# Reading a nanobody interface on an acyl carrier protein, one change at a time

The target is an acyl carrier protein from *Streptomyces cellostaticus*, possibly one domain of a longer protein. Acyl carrier proteins hold growing acyl chains on a flexible arm attached to a serine.

Target sequence: MSVDNVEQPCWDEKFDSVLRQILPELPAVTPEIWDRELRALGLNSVKMVELLLRLETAYGTTLFDDDLDHRHFSTPRTMWDFVARRVNLDAAK

The binder is a nanobody, a single antibody domain that reaches its target mainly through three loops, CDR1, CDR2 and CDR3. Residues are numbered sequentially along each chain shown, not by an antibody scheme.

Starting binder sequence: QVQLVESGGGLVQAGDSLRLSCAASGRTDGLLLMGWFRQAPGKERERVASIFLYFDMPDYADSVKGRFTISRDNAKRTLYLQMNTLKPEDTAVYYCAAFDRDLRYYWGQGTQVTVSS

This is the structural model for those sequences.
């Protein structure tokens, strides 16, 4: 039995911290913001590049490669899914 | 090291068009973002347009949206700013900028754009 399997947000704390460093005016993490368009939350191309670079550092992974697709930047959830997939692929090696 | 050299500035009439060019040279393969900034006398430098180089995904300041278009020619390592329907308030020194994987910004020396009424 795992008592630490309590309700979790859509993404982990590391992702949340980086996201809020780039978009400091984000409201509290609620399901409503998970699928909100990132550009509507204030993400522009400058902030997007900075966000991706900070995520690469935070997770020790490469995000700027051939698999990077504009759809990964649609919402916080899709960006998290991309990051989590990359981290999982790196661990499988 | 990346070097950026702007050209194409000048004096034009309100309503005219002008195309700025920025030639990039040196170690350009690590660049992630390029853009155009401007600074009018007595004002802070402001972003005009930027483009994420992985997808050619542009962003524009509200004041130029619909009038200016950022684009690039990868074969010539050149960034462009097409400026249509110019207004006197567009008068400024325009700077090309680039941002690389090492979190370094590179700036050109600027080109003057003056729009007379």
């Amino acid at each position: 039995m795992s008592v630490d399997n309590v309700e979790q947000p859509c993404w982990d704390e590391k992702f949340d911290s980086v996201l809020r460093q780039i978009l400091p005016e984000l409201p509290a993490v609620t399901p409503e913001i998970w699928d909100r368009e990132l550009r509507a939350l204030g993400l522009n191309s400058v902030k997007m590049v900075e966000l991706l670079l900070r995520l690469e550092t935070a997770y020790g992974t490469t995000l700027f490669d051939d698999d990077l697709d504009h759809r990964h930047f649609s919402t916080p959830r899709t960006m998290w899914d991309f990051v989590a997939r990359r981290v999982n692929l790196d661990a499988a090696k | 090291q990346v070097q950026l050299v702007e050209s194409g500035g000048g004096l034009v009439q309100a309503g005219d068009s002008l195309r700025l060019s920025c030639a990039a040279s040196g170690r350009t393969d690590g660049l992630l973002l390029m853009g155009w900034f401007r600074q009018a006398p007595g004002k802070e430098r402001e972003r005009v347009a930027s483009i994420f180089l992985y997808f050619d995904m542009p962003d524009y300041a509200d004041s130029v949206k619909g009038r200016f278009t950022i684009s690039r020619d990868n074969a010539k390592r050149t960034l462009y700013l097409q400026m249509n329907t110019l207004k006197p308030e567009d008068t400024a020194v325009y700077y090309c900028a680039a941002f690389d994987r090492d979190l370094r910004y590179y700036w050109g020396q600027g080109t003057q754009v003056t729009v007379s009424s």

Every structure here, and every verdict on a change, is computed from predicted models of the interface; nothing has been measured.

In the starting model, the binder covers a largely nonpolar patch on the target. From CDR1, L32 rests on target residues V49, L53 and F64, while L33 meets S45, V46 and V49. CDR2 supplies much of the rest: F52 lies against M48, V49, F64 and L68, and F55 covers L68, D69, H70 and F73. Y54 touches F64 and L68, and its side chain hydrogen-bonds to the backbone of F64. M57 contacts R39 and M48.

Polar contacts frame this patch. S50 hydrogen-bonds to the target's S45, and D59 bonds to S45 and forms a salt bridge with R39. From CDR3, F99 meets V49 and L53, L103 meets L53, and R101 hydrogen-bonds to the backbone of F64.

Each round below changes the running best, meaning the best-ranked design so far. A variant predicted to be better replaces it; otherwise it stays. Before reading each verdict, try to guess it from what the old residues touch.

## Round 1: Y54→F and D56→G

Both changes are in CDR2. Y54 lies on the target's F64 and L68 and bonds to the backbone of F64. D56 has no steady contact with the target.

The effect of this pair on target engagement is a predicted improvement relative to the running best, so both changes are carried forward. F54 keeps F64 and L68 but gives up the hydrogen bond, while G56 still touches nothing. Nearby, F55 gains M48, and M57 gains L43 and N44. A plain aromatic ring probably suits this nonpolar spot well enough to do without the hydroxyl, though the two changes are not separated.

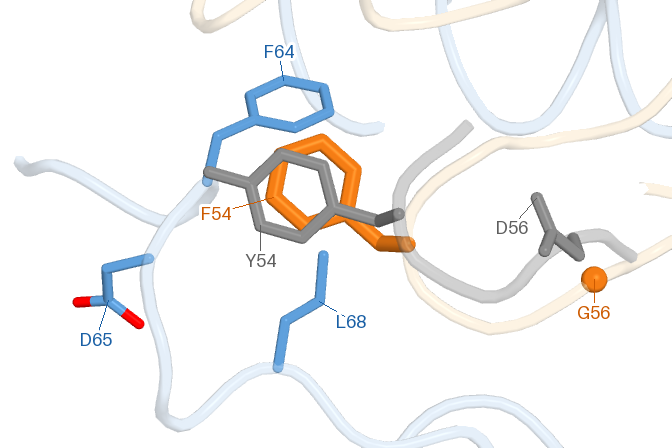
Close-up of Y54→F and D56→G, with the old side chains in gray, the new ones in orange and target residues F64, D65 and L68 in blue. Here and below, any dashes link polar atoms that lie close in one sampled model; a bond that most other predictions lack is treated as absent in the text.

## Round 2: P58→L and F99→L

P58, in CDR2, makes a hydrogen bond from its own backbone to the target's R39. F99, in CDR3, packs against V49.

Scored against the running best, the double variant is judged about equivalent in predicted binding, so it is not adopted. L58 keeps the backbone bond, as it can without any help from its side chain, and L99 still meets V49. L103 also regains L53. Leucine is smaller than phenylalanine but still nonpolar, which may be all that V49 asks for.

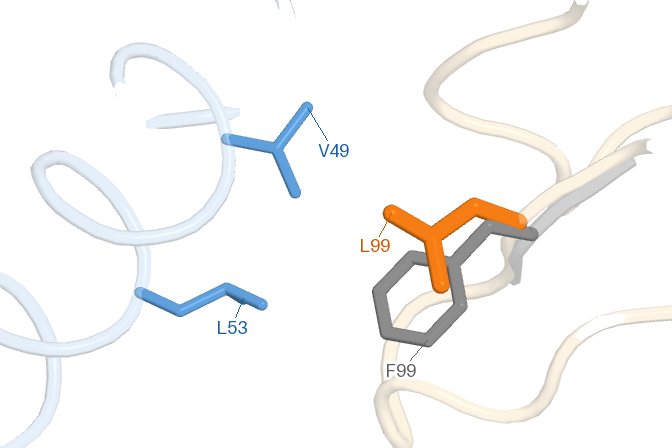
Close-up of F99→L beside target residues V49 and L53.

## Round 3: I51→F and F99→D

I51, in CDR2, only grazes the target's S45. F99 is again the CDR3 residue against V49.

Here is what the pair does to this binder in the models: it lowers predicted affinity by a large margin. The running best stays. F51 grazes S45 just as I51 did, but D99 has no steady contact at all. A charged side chain is a poor match for nonpolar V49, so D99 is the likelier culprit, although F51 is not cleared.

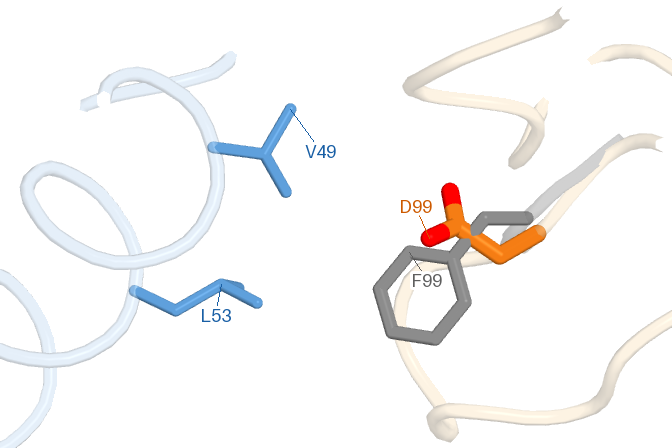
Close-up of F99→D beside target residues V49 and L53.

## Round 4: F52→L and P58→L

In the running best, F52 is a hub: it reaches the target's S45, M48, V49, L52, F64 and L68. P58 offers its backbone bond to R39.

As a result of these changes, predicted affinity decreases, and neither is kept. L52 holds on to M48 alone, and L58 now merely brushes R39. Leucine is probably too small to span what the aromatic ring covered. P58→L also appeared in the even result of round 2, which points towards F52→L without proving it.

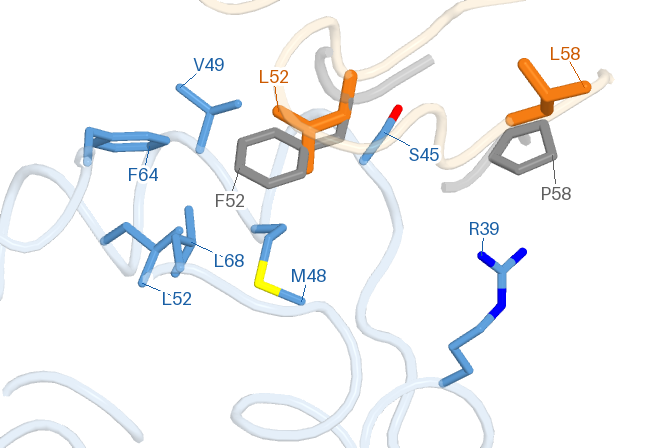
Close-up of F52→L and P58→L, with target residues R39, S45, M48, V49, L52, F64 and L68.

## Round 5: F54→E and F55→L

These neighbours share the far end of the patch. F54 lies on the target's F64 and L68; F55 spreads over M48, L68, D69, H70 and F73.

The effect on target engagement is a predicted reduction relative to the running best, which remains in place. E54 makes only marginal contact with D65 and L68. L55 keeps every partner except M48. An acidic side chain fits poorly against nonpolar residues and beside acidic D65, so E54 plausibly costs more, but the pair cannot be divided.

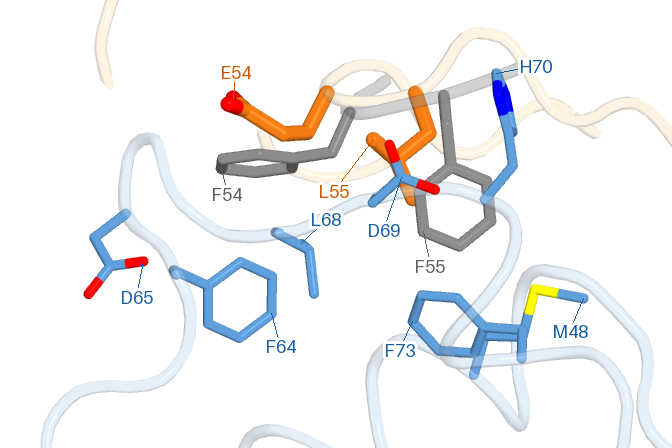
Close-up of F55→L and F54→E, with target residues M48, F64, D65, L68, D69, H70 and F73.

## Round 6: L32→Y and F52→M

L32, in CDR1, packs against the target's V49, L53 and F64. F52 is the CDR2 hub described in round 4.

This variant has been scored against the running best, and its predicted binding is judged worse; it goes no further. Y32 keeps all three of the old partners. M52 keeps S45, M48 and V49 but loses L52, F64 and L68. The lost coverage at 52 is the more visible cost, perhaps because methionine lacks the broad, flat face of an aromatic ring.

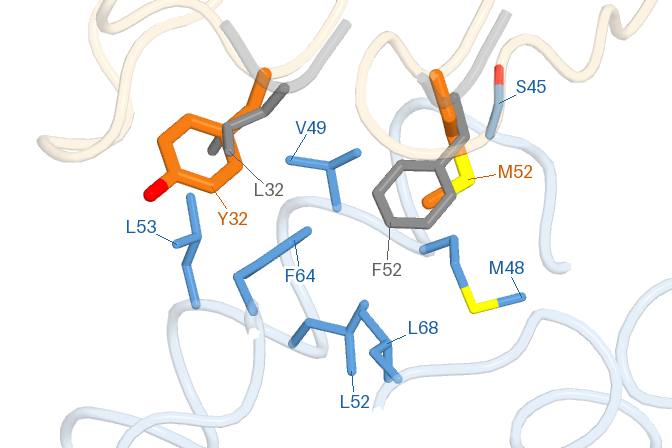
Close-up of F52→M and L32→Y, with target residues S45, M48, V49, L52, L53, F64 and L68.

## Round 7: L32→Q and I51→K

L32 sits on V49, L53 and F64 of the target, and I51 just reaches S45.

What does this pair do to the binder? It lowers predicted affinity, and by a large margin, so the running best is unchanged. The model does not settle on a trustworthy placement, so no new contacts can be read for Q32 or K51. Both changes put polarity where there was none, and Q32 would face a nonpolar surface. That is a reasonable suspicion, not something the contacts can show.

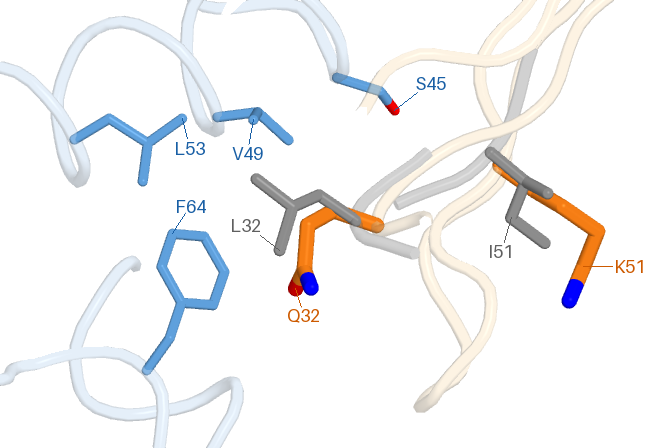
Close-up of L32→Q and I51→K, with target residues S45, V49, L53 and F64.

## Round 8: F54→Y and G56→N

F54 packs on the target's F64 and L68, while G56 touches nothing steadily. The first change restores the starting residue; the second brings in a new one.

As a result, predicted affinity decreases, and F54 and G56 stay. Y54 actually gains contacts: it adds D65 and a side-chain hydrogen bond to that residue's backbone. Meanwhile F52 loses S45 and L68, and F55 loses M48. The added polar bond apparently does not repay those losses. N56 has no steady contact, so its share is unknown.

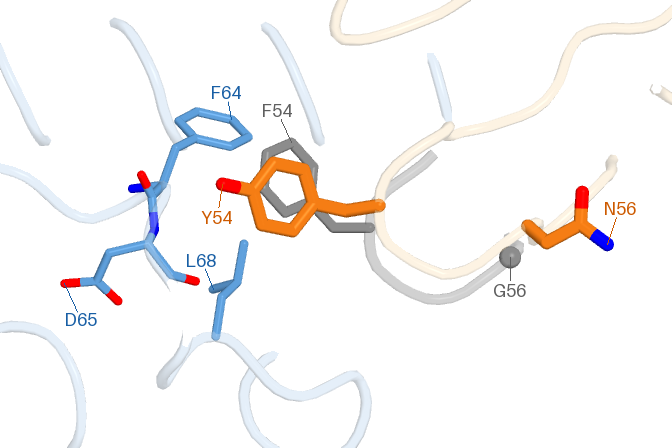
Close-up of F54→Y and G56→N, with target residues F64, D65 and L68.

## Round 9: L33→H and F52→M

L33, in CDR1, packs against the target's S45, V46 and V49. F52 is the broad CDR2 contact.

The effect on target engagement is a large predicted reduction relative to the running best, and the pair is dropped. H33 keeps all three partners and even adds a hydrogen bond to S45. M52 keeps M48, V49 and F64 and picks up F73, but loses S45, L52 and L68. Placing a more polar ring against V46 and V49 may carry a cost that the new bond does not cover.

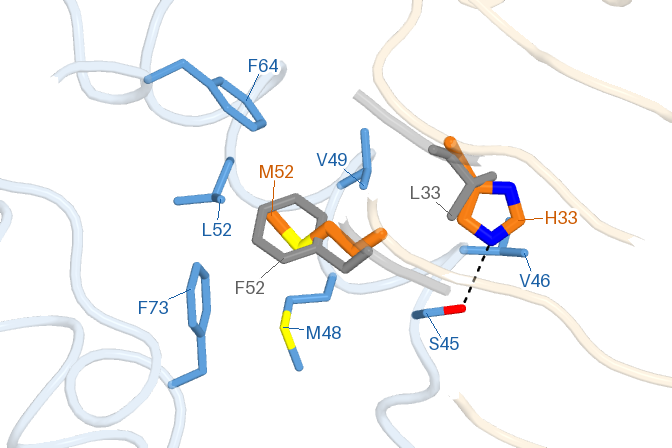
Close-up of F52→M and L33→H, with target residues S45, V46, M48, V49, L52, F64 and F73.

## Round 10: F52→V and D59→T

F52 covers six target residues. D59, also in CDR2, packs on N44 and S45 and hydrogen-bonds to both the side chain and the backbone of S45.

Scored against the running best, the variant is judged far worse in predicted binding, and both original residues remain. V52 reaches only S45 and V49. T59 keeps its bonds to S45 but loses N44. Valine is much smaller than phenylalanine, which fits the lost coverage; T59 also removes a negative charge near R39, so either change may contribute.

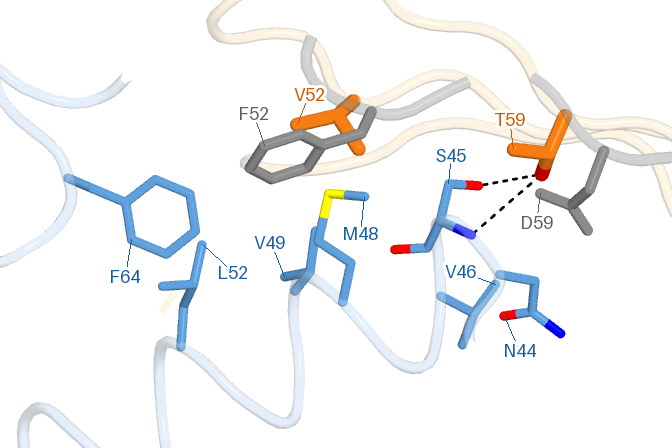
Close-up of F52→V and D59→T, with target residues N44, S45, V46, M48, V49, L52 and F64.

## Round 11: P58→R and F99→L

P58 holds the target's R39 through a backbone bond, and F99 meets V49. The change at 99 is the same as in round 2; only the residue at 58 differs.

Here is what this version does: it raises predicted affinity, and R58 and L99 join the running best. R58 keeps the backbone bond, L99 keeps V49, L103 regains L53, and F52 loses S45. Set beside round 2, this favors R over L at position 58 when L99 is present. The contacts do not say why, since an arginine side chain has no obvious attraction to R39.

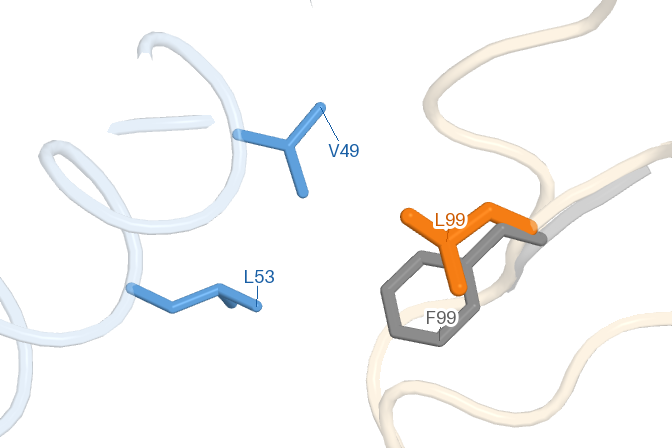
Close-up of F99→L beside target residues V49 and L53.

## Round 12: L32→V and Y105→Q

L32 packs on V49, L53 and F64. Y105, in CDR3, barely reaches the target's V46.

As a result of these changes, predicted affinity roughly holds, so the running best stays as it is. V32 keeps V49 and F64 but no longer reaches L53, and Q105 has no steady contact. Valine is shorter than leucine yet still nonpolar, which may explain why so little is lost. Y105 had little contact to lose.

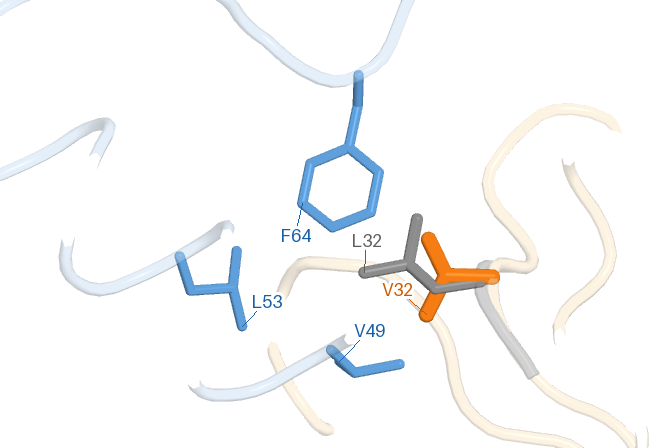
Close-up of L32→V, with target residues V49, L53 and F64.

## Round 13: F55→M and L103→R

F55 spans the target's M48, L68, D69, H70 and F73. L103, in CDR3, packs on L53.

The effect on target engagement is a predicted reduction relative to the running best, and neither change is adopted. M55 retains only H70 and F73. R103, by contrast, keeps L53 and forms a salt bridge with the target's E50. The likeliest reading is that the coverage lost at 55 outweighs the new charge pairing at 103.

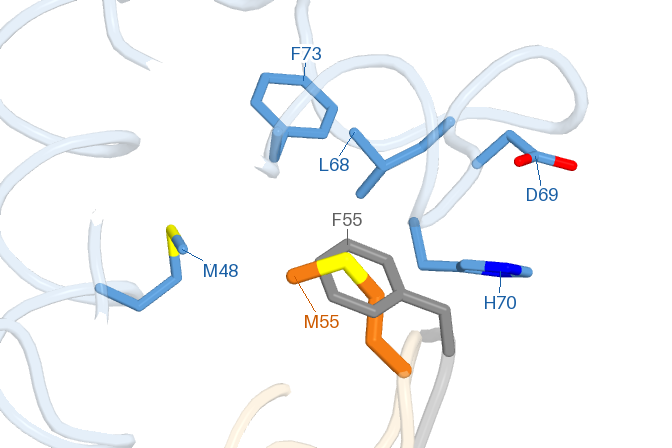
Close-up of F55→M, with target residues M48, L68, D69, H70 and F73.

## Round 14: D102→S and L103→R

These CDR3 neighbours differ in role: D102 has no steady target contact, while L103 rests on L53. The change at 103 returns from round 13, this time with F55 intact.

Against the running best, predicted binding is judged better, and both changes are carried forward. S102 still touches nothing. R103 again keeps L53 and pairs with E50, although it also sits near the target's R54, which has the same charge. Attraction to E50 probably outweighs that repulsion, but any contribution from S102 is not isolated.

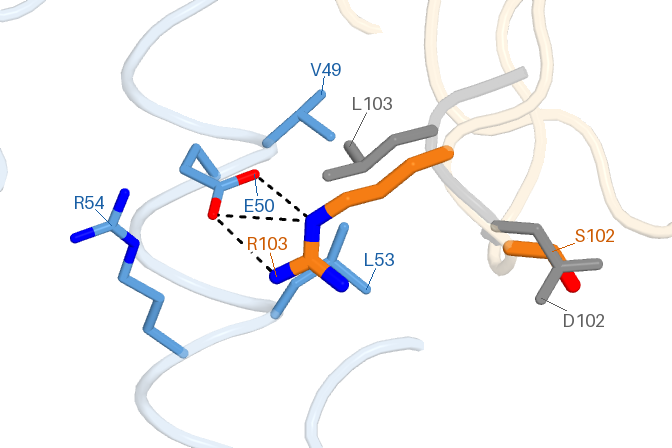
Close-up of L103→R and D102→S, with target residues V49, E50, L53 and R54.

## Round 15: S50→A and F54→Y

S50, in CDR2, hydrogen-bonds to the target's S45. F54 lies on F64 and L68.

Here is what the pair does: it lowers predicted affinity, so S50 and F54 are retained. A50 barely reaches S45 and, without a hydroxyl, cannot make the old side-chain bond. Y54 keeps F64 and L68 and adds D65. The lost bond is a sensible explanation, though Y54 may share the blame.

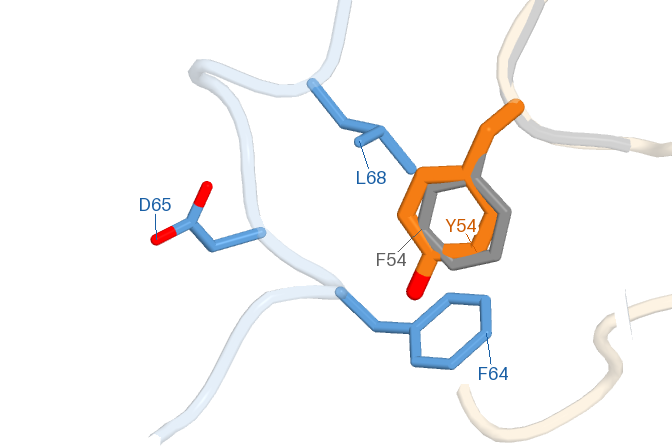
Close-up of F54→Y, with target residues F64, D65 and L68.

## Round 16: F54→Y and R103→G

F54 has its usual partners, F64 and L68. R103 now pairs with E50 and packs on L53, with R54 close by.

As a result, predicted affinity decreases sharply, and the running best holds its place. Y54 keeps its packing and bonds to the backbones of F64 and D65. G103, with no side chain to offer, loses E50 and only skims L53. That loss is the clearest candidate, since Y54 itself gains polar contacts.

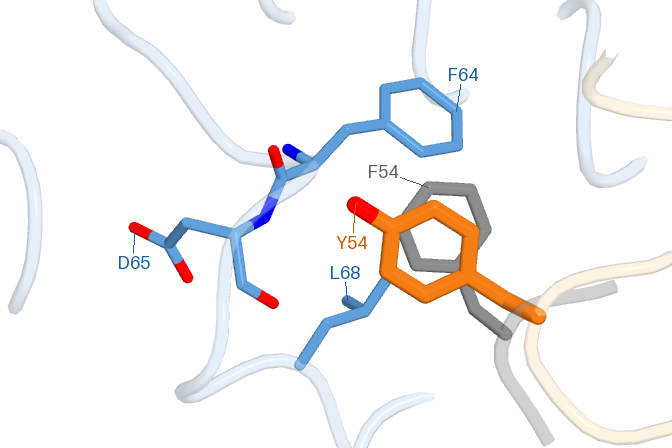
Close-up of F54→Y, with target residues F64, D65 and L68.

## Round 17: L32→F and F55→W

L32 packs on V49, L53 and F64; F55 covers M48, L68, D69, H70 and F73. Both replacements are larger and aromatic.

The effect on target engagement is a large predicted reduction relative to the running best, and both original residues stay. F32 loses L53, yet W55 keeps all five of its partners. Elsewhere, F52 loses L68 and the framework residue R47 loses V46. Extra bulk may disturb the surrounding fit, but these modest losses do not fully explain so large a drop.

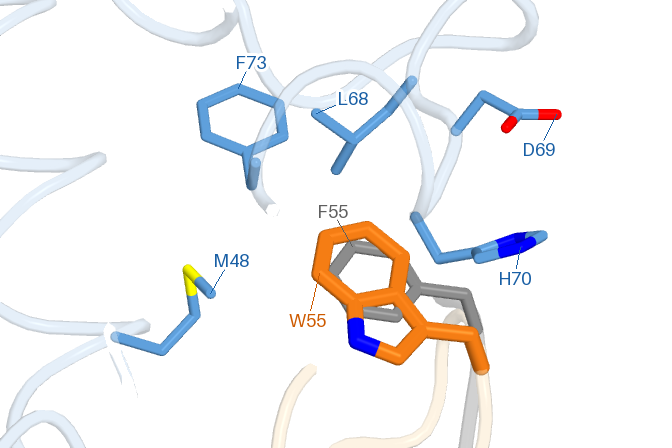
Close-up of F55→W, with target residues M48, L68, D69, H70 and F73.

## Round 18: R58→P and R103→T

R58 makes the backbone bond to R39, and R103 reaches E50 and L53. The first change restores the starting residue.

Scored against the running best, this variant is judged worse in predicted binding and is set aside. P58 only brushes R39, and D59 loses its salt bridge to that same residue. T103 is uncharged, so it cannot pair with E50, and it scarcely meets L53. Both sites lose contacts, so the cost cannot be assigned to one.

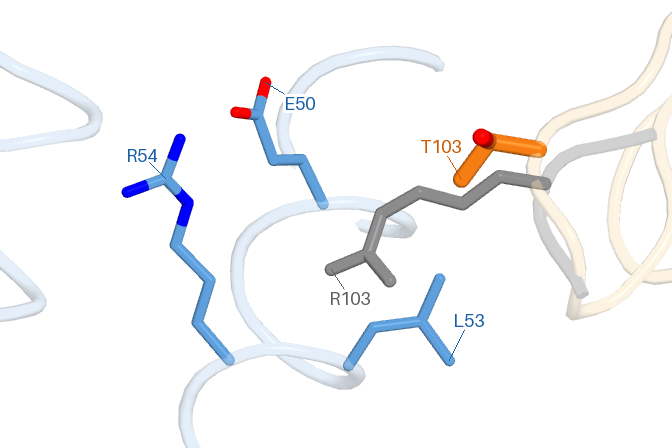
Close-up of R103→T, with target residues E50, L53 and R54.

## The overall best design

The version adopted in round 14 is the overall best, and it is predicted to be far better than the start. It carries F54, G56, R58, L99, S102 and R103.

Final binder sequence: QVQLVESGGGLVQAGDSLRLSCAASGRTDGLLLMGWFRQAPGKERERVASIFLFFGMRDYADSVKGRFTISRDNAKRTLYLQMNTLKPEDTAVYYCAALDRSRRYYWGQGTQVTVSS

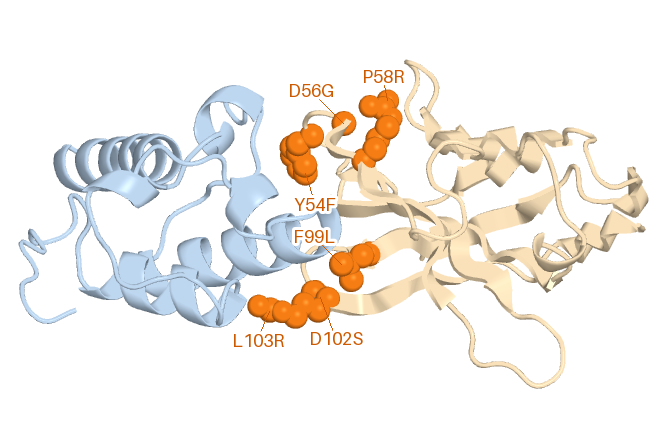
The whole final complex, with the target in pale blue, the binder in pale orange and the side chains that differ from the start as orange spheres.

## What this target wants from a binder

The predictions favor a broad nonpolar core with well-placed polar contacts around it. At the centre is F52, which covers M48, V49, L52, F64 and L68 on the target. Replacements by L, M and V all lost coverage and ranked lower, always alongside another change. Keep a phenylalanine here.

At 54, the predictions favor F against F64 and L68. Y ranked lower in each of its three returns, even with extra polar contacts, and E also did poorly; every one of those tests included a second change. At 55, F is favored across M48, L68, D69, H70 and F73. L and M gave up contacts, while W kept them and still came with a large drop, so listed contacts alone are not a sufficient guide.

In CDR1, position 32 calls for a modest nonpolar side chain: V roughly held its ground, whereas pairs containing Y, F or Q fell. L33 is best left facing S45, V46 and V49, though its one replacement, H, was tested only together with a change at 52. In CDR3, position 99 accepts F or L near V49, while D came with a large loss.

For the polar contacts, keep S50 and D59 for S45, with D59 also placed to pair with R39. R58 is favored, but its benefit lacks a clear contact-based explanation. At 103, R suits acidic E50 while still packing on L53; the pairs that replaced it with G or T ranked lower.

Above all, avoid placing charge against the nonpolar patch, shrinking its aromatic contacts, or trading good packing for a single new hydrogen bond. Because most changes were tested in pairs, these are preferences to test further, not settled rules.